# Shaping a nanobody against a Bacillaceae endonuclease

The target was a group I intron-associated PD-(D/E)XK endonuclease from Bacillaceae, possibly a single domain of it: MNEAKKNSHMVGTVSELSVMLEYAKRGYTINLPTTPARYDFIAEKDGRSVKVQVKHGSTFNGERELLGFSKTPYNKRDVDVIAMFDSNDGTIYYIPTDHVEGMTSIRLRIEPYLYSVKSEKALIAEHYKKFIG

The starting binder was a nanobody (VHH) of 118 residues: QVQLVESGGGLVRPGGSLRLSCAASGSISDDTAMGWYRQAPGKQRELVARILGEILILYADSVKGRFTISRDNAKNAVYLQMNSLKPEDTAVYYCNALDMKLIGEEYWGQGTQVTVSS

Folding the sequences together gives this model.
Amino acid sequence: MNEAKKNSHMVGTVSELSVMLEYAKRGYTINLPTTPARYDFIAEKDGRSVKVQVKHGSTFNGERELLGFSKTPYNKRDVDVIAMFDSNDGTIYYIPTDHVEGMTSIRLRIEPYLYSVKSEKALIAEHYKKFIG
Amino acid sequence: QVQLVESGGGLVRPGGSLRLSCAASGSISDDTAMGWYRQAPGKQRELVARILGEILILYADSVKGRFTISRDNAKNAVYLQMNSLKPEDTAVYYCNALDMKLIGEEYWGQGTQVTVSS
């Protein structure tokens, strides 16, 4: 495995485990799919379940944004929450799937817009820091 | 740097038990995910069990209810208790450590053979 492919695998694993740990700390049971699924795990607590897909947020736009791609459009029927992990500082952003329904990429703006008019479809990262269970 | 040394493998009859141990050189903390993988001949290496922060414990479906992972931070060790062993459990078992705070800090042991046979 070359270094770039090894590094990408490691980041994916750390992202998934970090998000799973956050749900576990809050008392959720973590259930992994037996067969391939659009979600990475199901978090279950008190008879409720949440289908979670984890994405590693890649640095984008001069580190002002995080970017995550999906080969297939996001669909609320298949996934309830997209958890985007920022490996730079360990922050997890929780995005309800209906906010990105039909999209194949998610852009989170980390830096505030200081002097430019927003002309992009980036989501404001600060609005997605609240845990979704 | 962390070095991992597995022990406890061997030959066992179906229905038997083994306890694998993995000794780590250097400290392992709650921020280190510890795990066991296995690889049978002609198959890809697969996760068997993983433990992080003592509260996140994951098992492959094929071992749930039969295998138990545990760790002892005072002894710098992780264990895999393997009960009700089946011929399908025959594989080389590898200890794995992943530092959750340092991307790219992953360590593997050299493996220990487990053979379940009559």

The site lay along a helical stretch of the target. The binder's CDR3 loop covered one end, around target Met10, Val11, Thr13 and Val14. Its CDR2 loop covered Leu17, Met20, Leu21, Ala24 and Lys25, and reached the neighbouring Ile30 and Leu32.

Every structure and every effect on binding described here came from computational prediction, not from laboratory measurement. Residues are numbered sequentially along each chain, without an antibody scheme. Each design was compared with its parent sequence, the best one found up to that point.

## CDR2 and the middle of the helix

Changing the binder by Leu52→Trp was predicted to destabilize the complex greatly. Leu52 had rested against target Leu21, whereas the tryptophan variant could not be placed reliably on the target. The large double ring may have been too bulky for that spot.

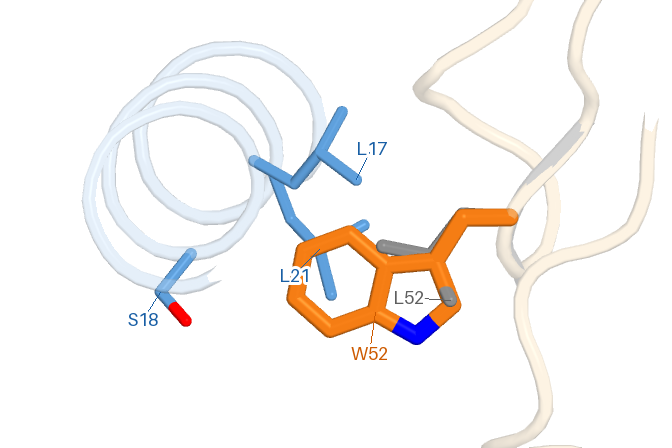
Leu52→Trp laid onto the parent's pose near target Leu17, Ser18 and Leu21, with the old side chain gray, the new one orange and target residues blue. Throughout, dashed lines are the polar contacts of just the one model drawn; only those that persist from model to model count as bonds in the text.

The next design carried Leu56→Pro, and what followed was a severe impairment of modelled binding. Binder Leu56 had touched target Met20, Leu21 and Ile30, bridging the helix and a strand. With proline, no dependable arrangement emerged. Proline has less reach and constrains the backbone, and either property could have mattered.

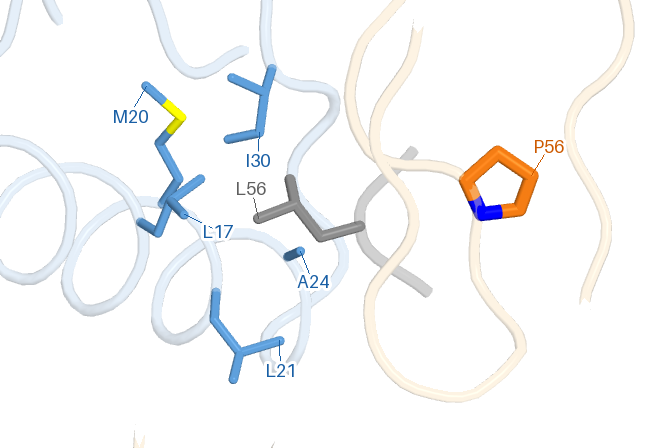
Leu56→Pro overlaid on the parent's pose, with target Met20, Leu21 and Ile30.

The Leu56→Gln variant's predicted affinity decreased sharply. Its position on the target was also uncertain. Glutamine is flexible and close to leucine in size, which suggested that the trouble was a polar amide among the nonpolar side chains of target Met20, Leu21 and Ile30.

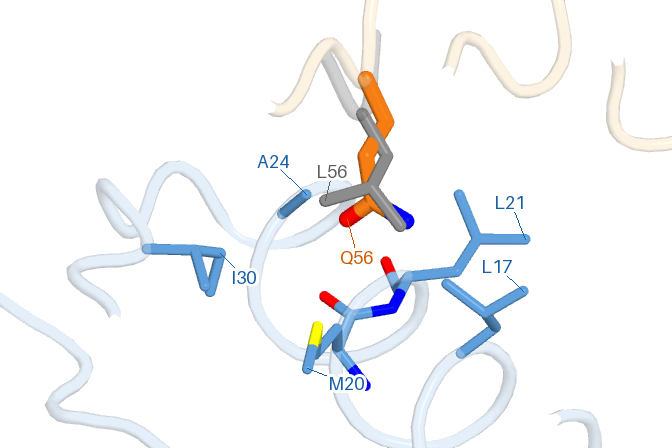
Leu56→Gln overlaid on the parent's pose, with target Met20, Leu21 and Ile30.

By the model's reckoning, the Arg50→Ile variant was a stronger binder than the parent sequence. Both the old and the new CDR2 residue lay against target Leu17, so the partner stayed the same while the chemistry changed. A compact hydrocarbon probably suited that leucine better than arginine, whose charge is costly to shield from water. This design became the parent sequence.

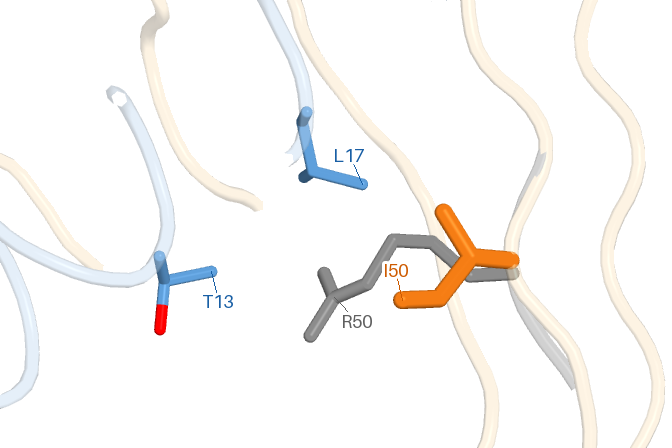
Arg50→Ile beside target Thr13 and Leu17.

## The two ends of the helix

Grafting Ile55→Val and Leu56→Pro in CDR2, with Asp99→Leu and Ile103→Gly in CDR3, onto the parent sequence greatly loosened its predicted grip. In the parent, Ile55 had met target Ala24 and Lys25, Ile103 had met Val11, Val14 and Ser87, and Asp99 had lacked a steady partner. The variant had no trustworthy placement. Proline at 56 had already been damaging alone and might have sufficed here, so the other changes could not be judged.

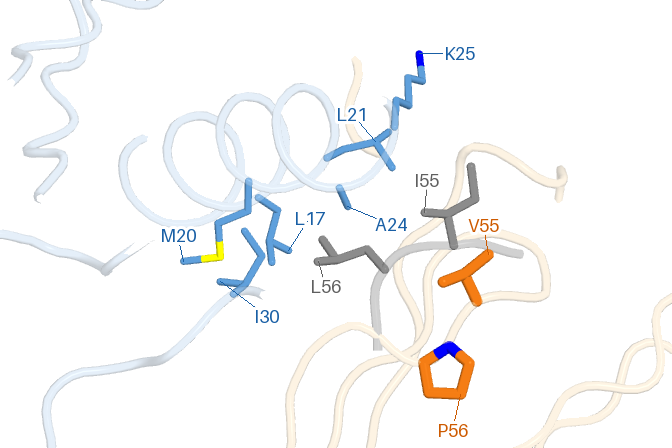
Leu56→Pro and Ile55→Val on the parent's pose, near target Met20, Leu21, Ala24, Lys25 and Ile30.

Ile55→Trp destabilized the computed complex. The tryptophan kept the contacts with target Ala24 and Lys25 and added Leu21, but binder Leu56 lost its contact with Ala24. The larger ring may have gained its reach at its neighbour's expense, a reminder to look beyond the changed residue.

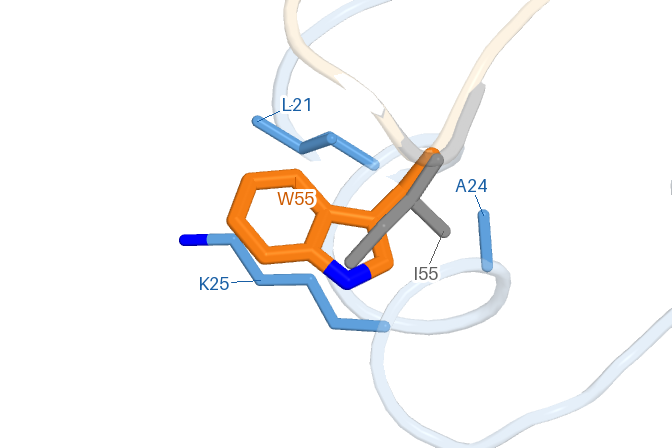
Ile55→Trp beside target Leu21, Ala24 and Lys25.

The binder was then changed by Ile103→Pro, and predicted binding was enhanced. Where isoleucine had leaned on target Val11, Val14 and Ser87, the proline's backbone formed a hydrogen bond with the backbone of Val11. Binder Leu102 also gained a contact with target Phe85. Proline's rigidity plausibly held CDR3 in a shape that suited both interactions. The change was carried forward alongside Ile50.

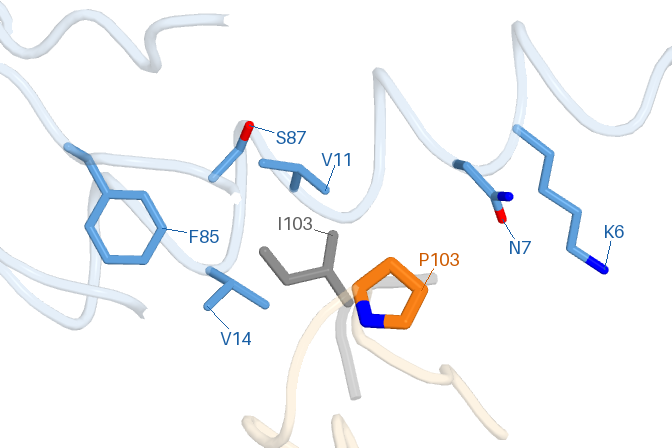
Ile103→Pro among target Asn7, Val11, Val14, Phe85 and Ser87.

## The strand edge and the helix face

With Leu58→Ser in CDR2, expected affinity fell steeply. Leu58 had sat against target Ile30 in the parent sequence, and the serine variant found no convincing position. A small hydroxyl-bearing side chain was probably poor cover for this nonpolar strand residue.

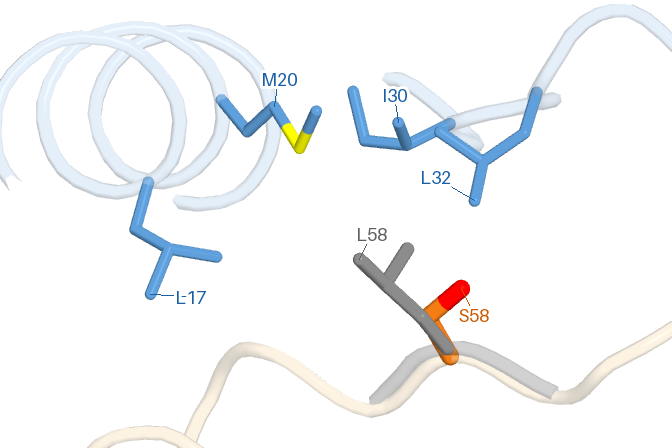
Leu58→Ser superimposed on the parent's pose, near target Met20, Ile30 and Leu32.

The model rated a design combining Leu52→Tyr, Ile55→Trp, Leu98→Ile and Asp99→Lys a stronger binder than the parent sequence. In CDR2, Tyr52 kept the contact with target Leu21, and Trp55 added Leu21 to Ala24 and Lys25. In CDR3, position 98 moved from target Thr13 and Val14 to Met10. Asp99 had only grazed Val14, and Lys99 had no consistent partner.

All four changes were carried forward, although none could be credited individually. Trp55 had been unfavorable alone in an earlier parent, so either its effect depended on its surroundings or the other changes outweighed it. Tyr52 showed that an aromatic ring smaller than tryptophan's could be accommodated, at least in this setting.

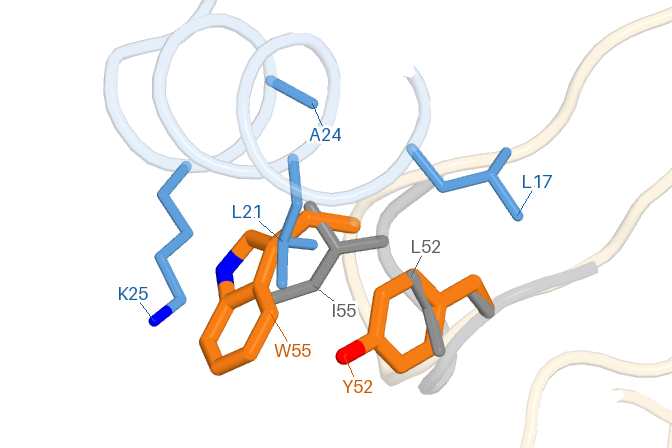
Ile55→Trp and Leu52→Tyr beside target Leu17, Leu21, Ala24 and Lys25.

## Around target Leu17

Adding Ala33→Asp, Ile50→Val, Leu58→Met and Glu105→Gly to the parent sequence loosened its modelled grip drastically. Ala33 in CDR1 had brushed target Leu17, and Glu105 in CDR3 had brushed Met10, while Ile50 and Leu58 had rested on Leu17 and Ile30 respectively. No reliable complex was found for the variant. Placing a charge near Leu17 while trimming its hydrophobic cover was one possible cause, but the changes were not tested separately.

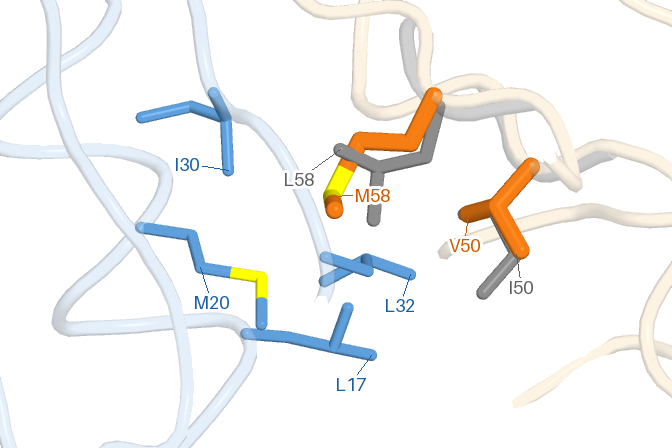
Leu58→Met and Ile50→Val on the parent's pose, with target Leu17, Met20, Ile30 and Leu32.

Ile50→Arg, which restored the starting residue, was predicted to destabilize the complex severely. Ile50 had covered target Leu17, and with arginine the binder's placement became uncertain. This agreed with the earlier change in the opposite direction: in two different backgrounds, the predictions preferred isoleucine here.

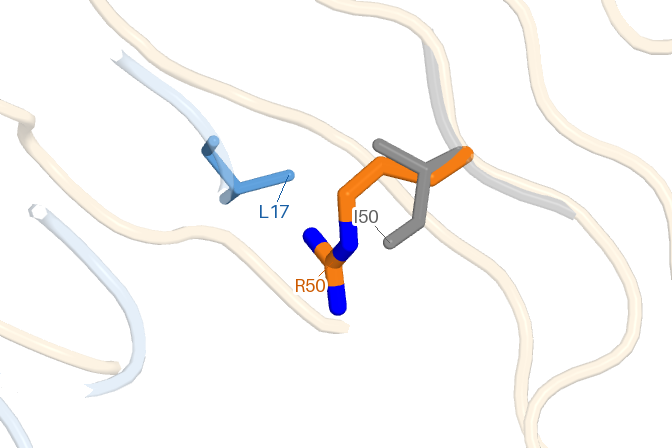
Ile50→Arg overlaid on the parent's pose beside target Leu17.

## The flanks of the site

The binder was changed by Trp55→Asp, and computed binding was heavily impaired. Tryptophan had spread across target Leu21, Ala24 and Lys25, but the aspartate variant had no well-defined position. Although the nearby lysine might seem to invite an acid, a short charged group probably could not replace the nonpolar surface offered by either isoleucine or tryptophan.

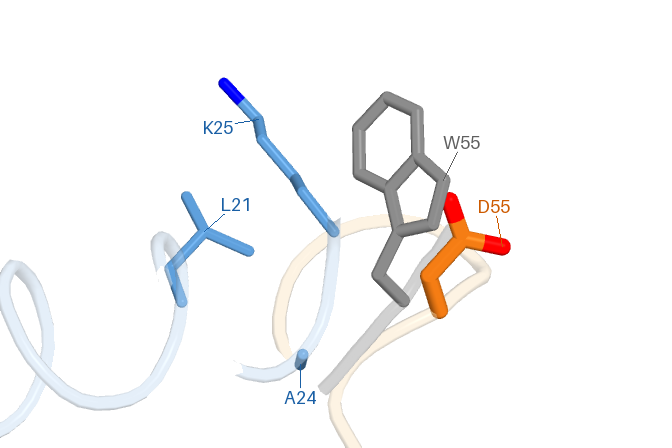
Trp55→Asp on the parent's pose, with target Leu21, Ala24 and Lys25.

For the design carrying Tyr52→Asp, Leu56→Arg, Leu102→Trp and Glu106→Ile, predicted affinity decreased greatly. All four positions had touched the target: Tyr52 at Leu21, Leu56 between the helix and Ile30, Leu102 at Val14, Phe85 and Asp89, and Glu106 at Met10. The variant could not be positioned with confidence. Two new charges facing nonpolar residues were plausible culprits, though the CDR3 changes may also have contributed.

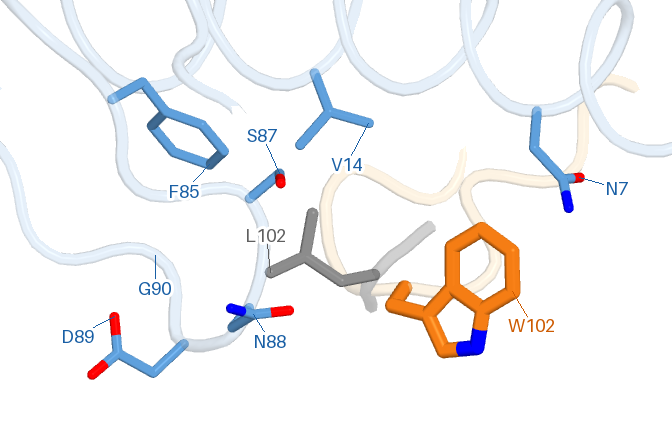
Leu102→Trp superimposed on the parent's pose, near target Val14, Phe85, Ser87 and Asp89.

## Between the helix and target Ile30

By the model's estimate, the Leu58→Phe variant was a far weaker binder than the parent sequence. Leucine had lain against target Ile30, and phenylalanine left no dependable complex to inspect. Since serine had also fared badly, this position seemed to need leucine's size and shape as well as its nonpolar character.

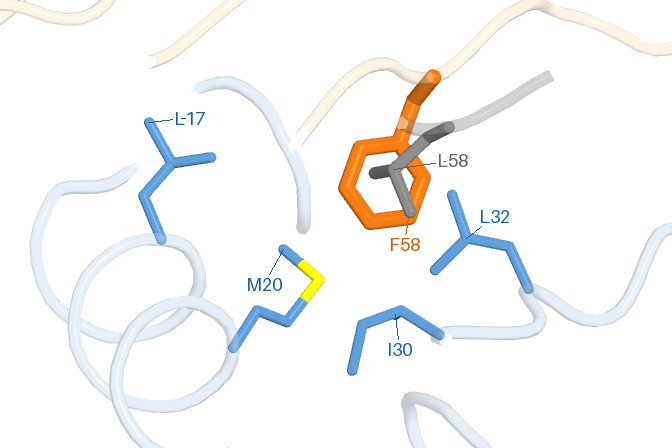
Leu58→Phe with target Leu17, Met20, Ile30 and Leu32.

Introducing Leu56→Phe into the parent sequence greatly loosened its predicted hold on the target. Leucine had touched target Met20, Leu21, Ala24 and Ile30. Phenylalanine kept only Leu21 and Ala24, and the binder shifted on the surface. The rigid ring apparently could not settle between helix and strand as the branched leucine had.

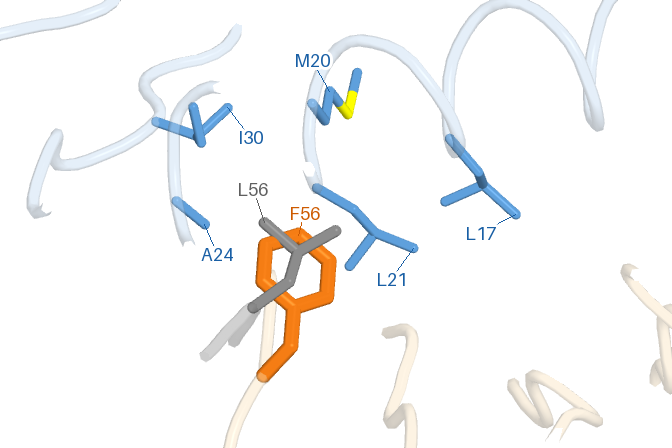
Leu56→Phe with target Met20, Leu21, Ala24 and Ile30.

## The interface as a whole

The best design overall carried Arg50→Ile, Leu52→Tyr, Ile55→Trp, Leu98→Ile, Asp99→Lys and Ile103→Pro. It was predicted to bind far better than the starting nanobody, and its interface was modelled with confidence.

Its sequence was: QVQLVESGGGLVRPGGSLRLSCAASGSISDDTAMGWYRQAPGKQRELVAIIYGEWLILYADSVKGRFTISRDNAKNAVYLQMNSLKPEDTAVYYCNAIKMKLPGEEYWGQGTQVTVSS

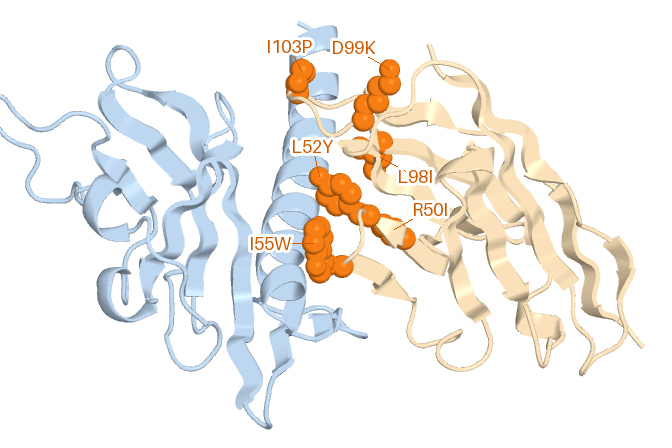
The whole final complex, with the target pale blue, the binder pale orange and the side chains that differ from the start as orange spheres.

The predictions favored a closely fitted, mostly nonpolar cover for the target helix. In CDR2, that meant isoleucine at 50 against target Leu17, leucine at 56 between the helix and Ile30, and leucine at 58 against Ile30. Binder Tyr52 and Trp55 covered target Leu21, though they were favored only as part of a combination. Framework Asp61 touched target Thr34, but was never varied.

In CDR3, the predictions favored proline at 103, probably for the shape it gave the loop, and in the final complex it rested against target Asn7. Binder Ile98 and Glu106 met target Met10, Met100 covered Val14 and Leu17, and Leu102 reached Val14, Phe85 and Asp89. The preferences of those four positions were not isolated.

The predictions disfavored arginine at 50, tryptophan at 52, aspartate at 55, proline or glutamine at 56, and serine at 58. Even phenylalanine fared poorly at both 56 and 58, so at the core of this site they favored medium-sized, branched hydrocarbon side chains over added hydrophobic bulk.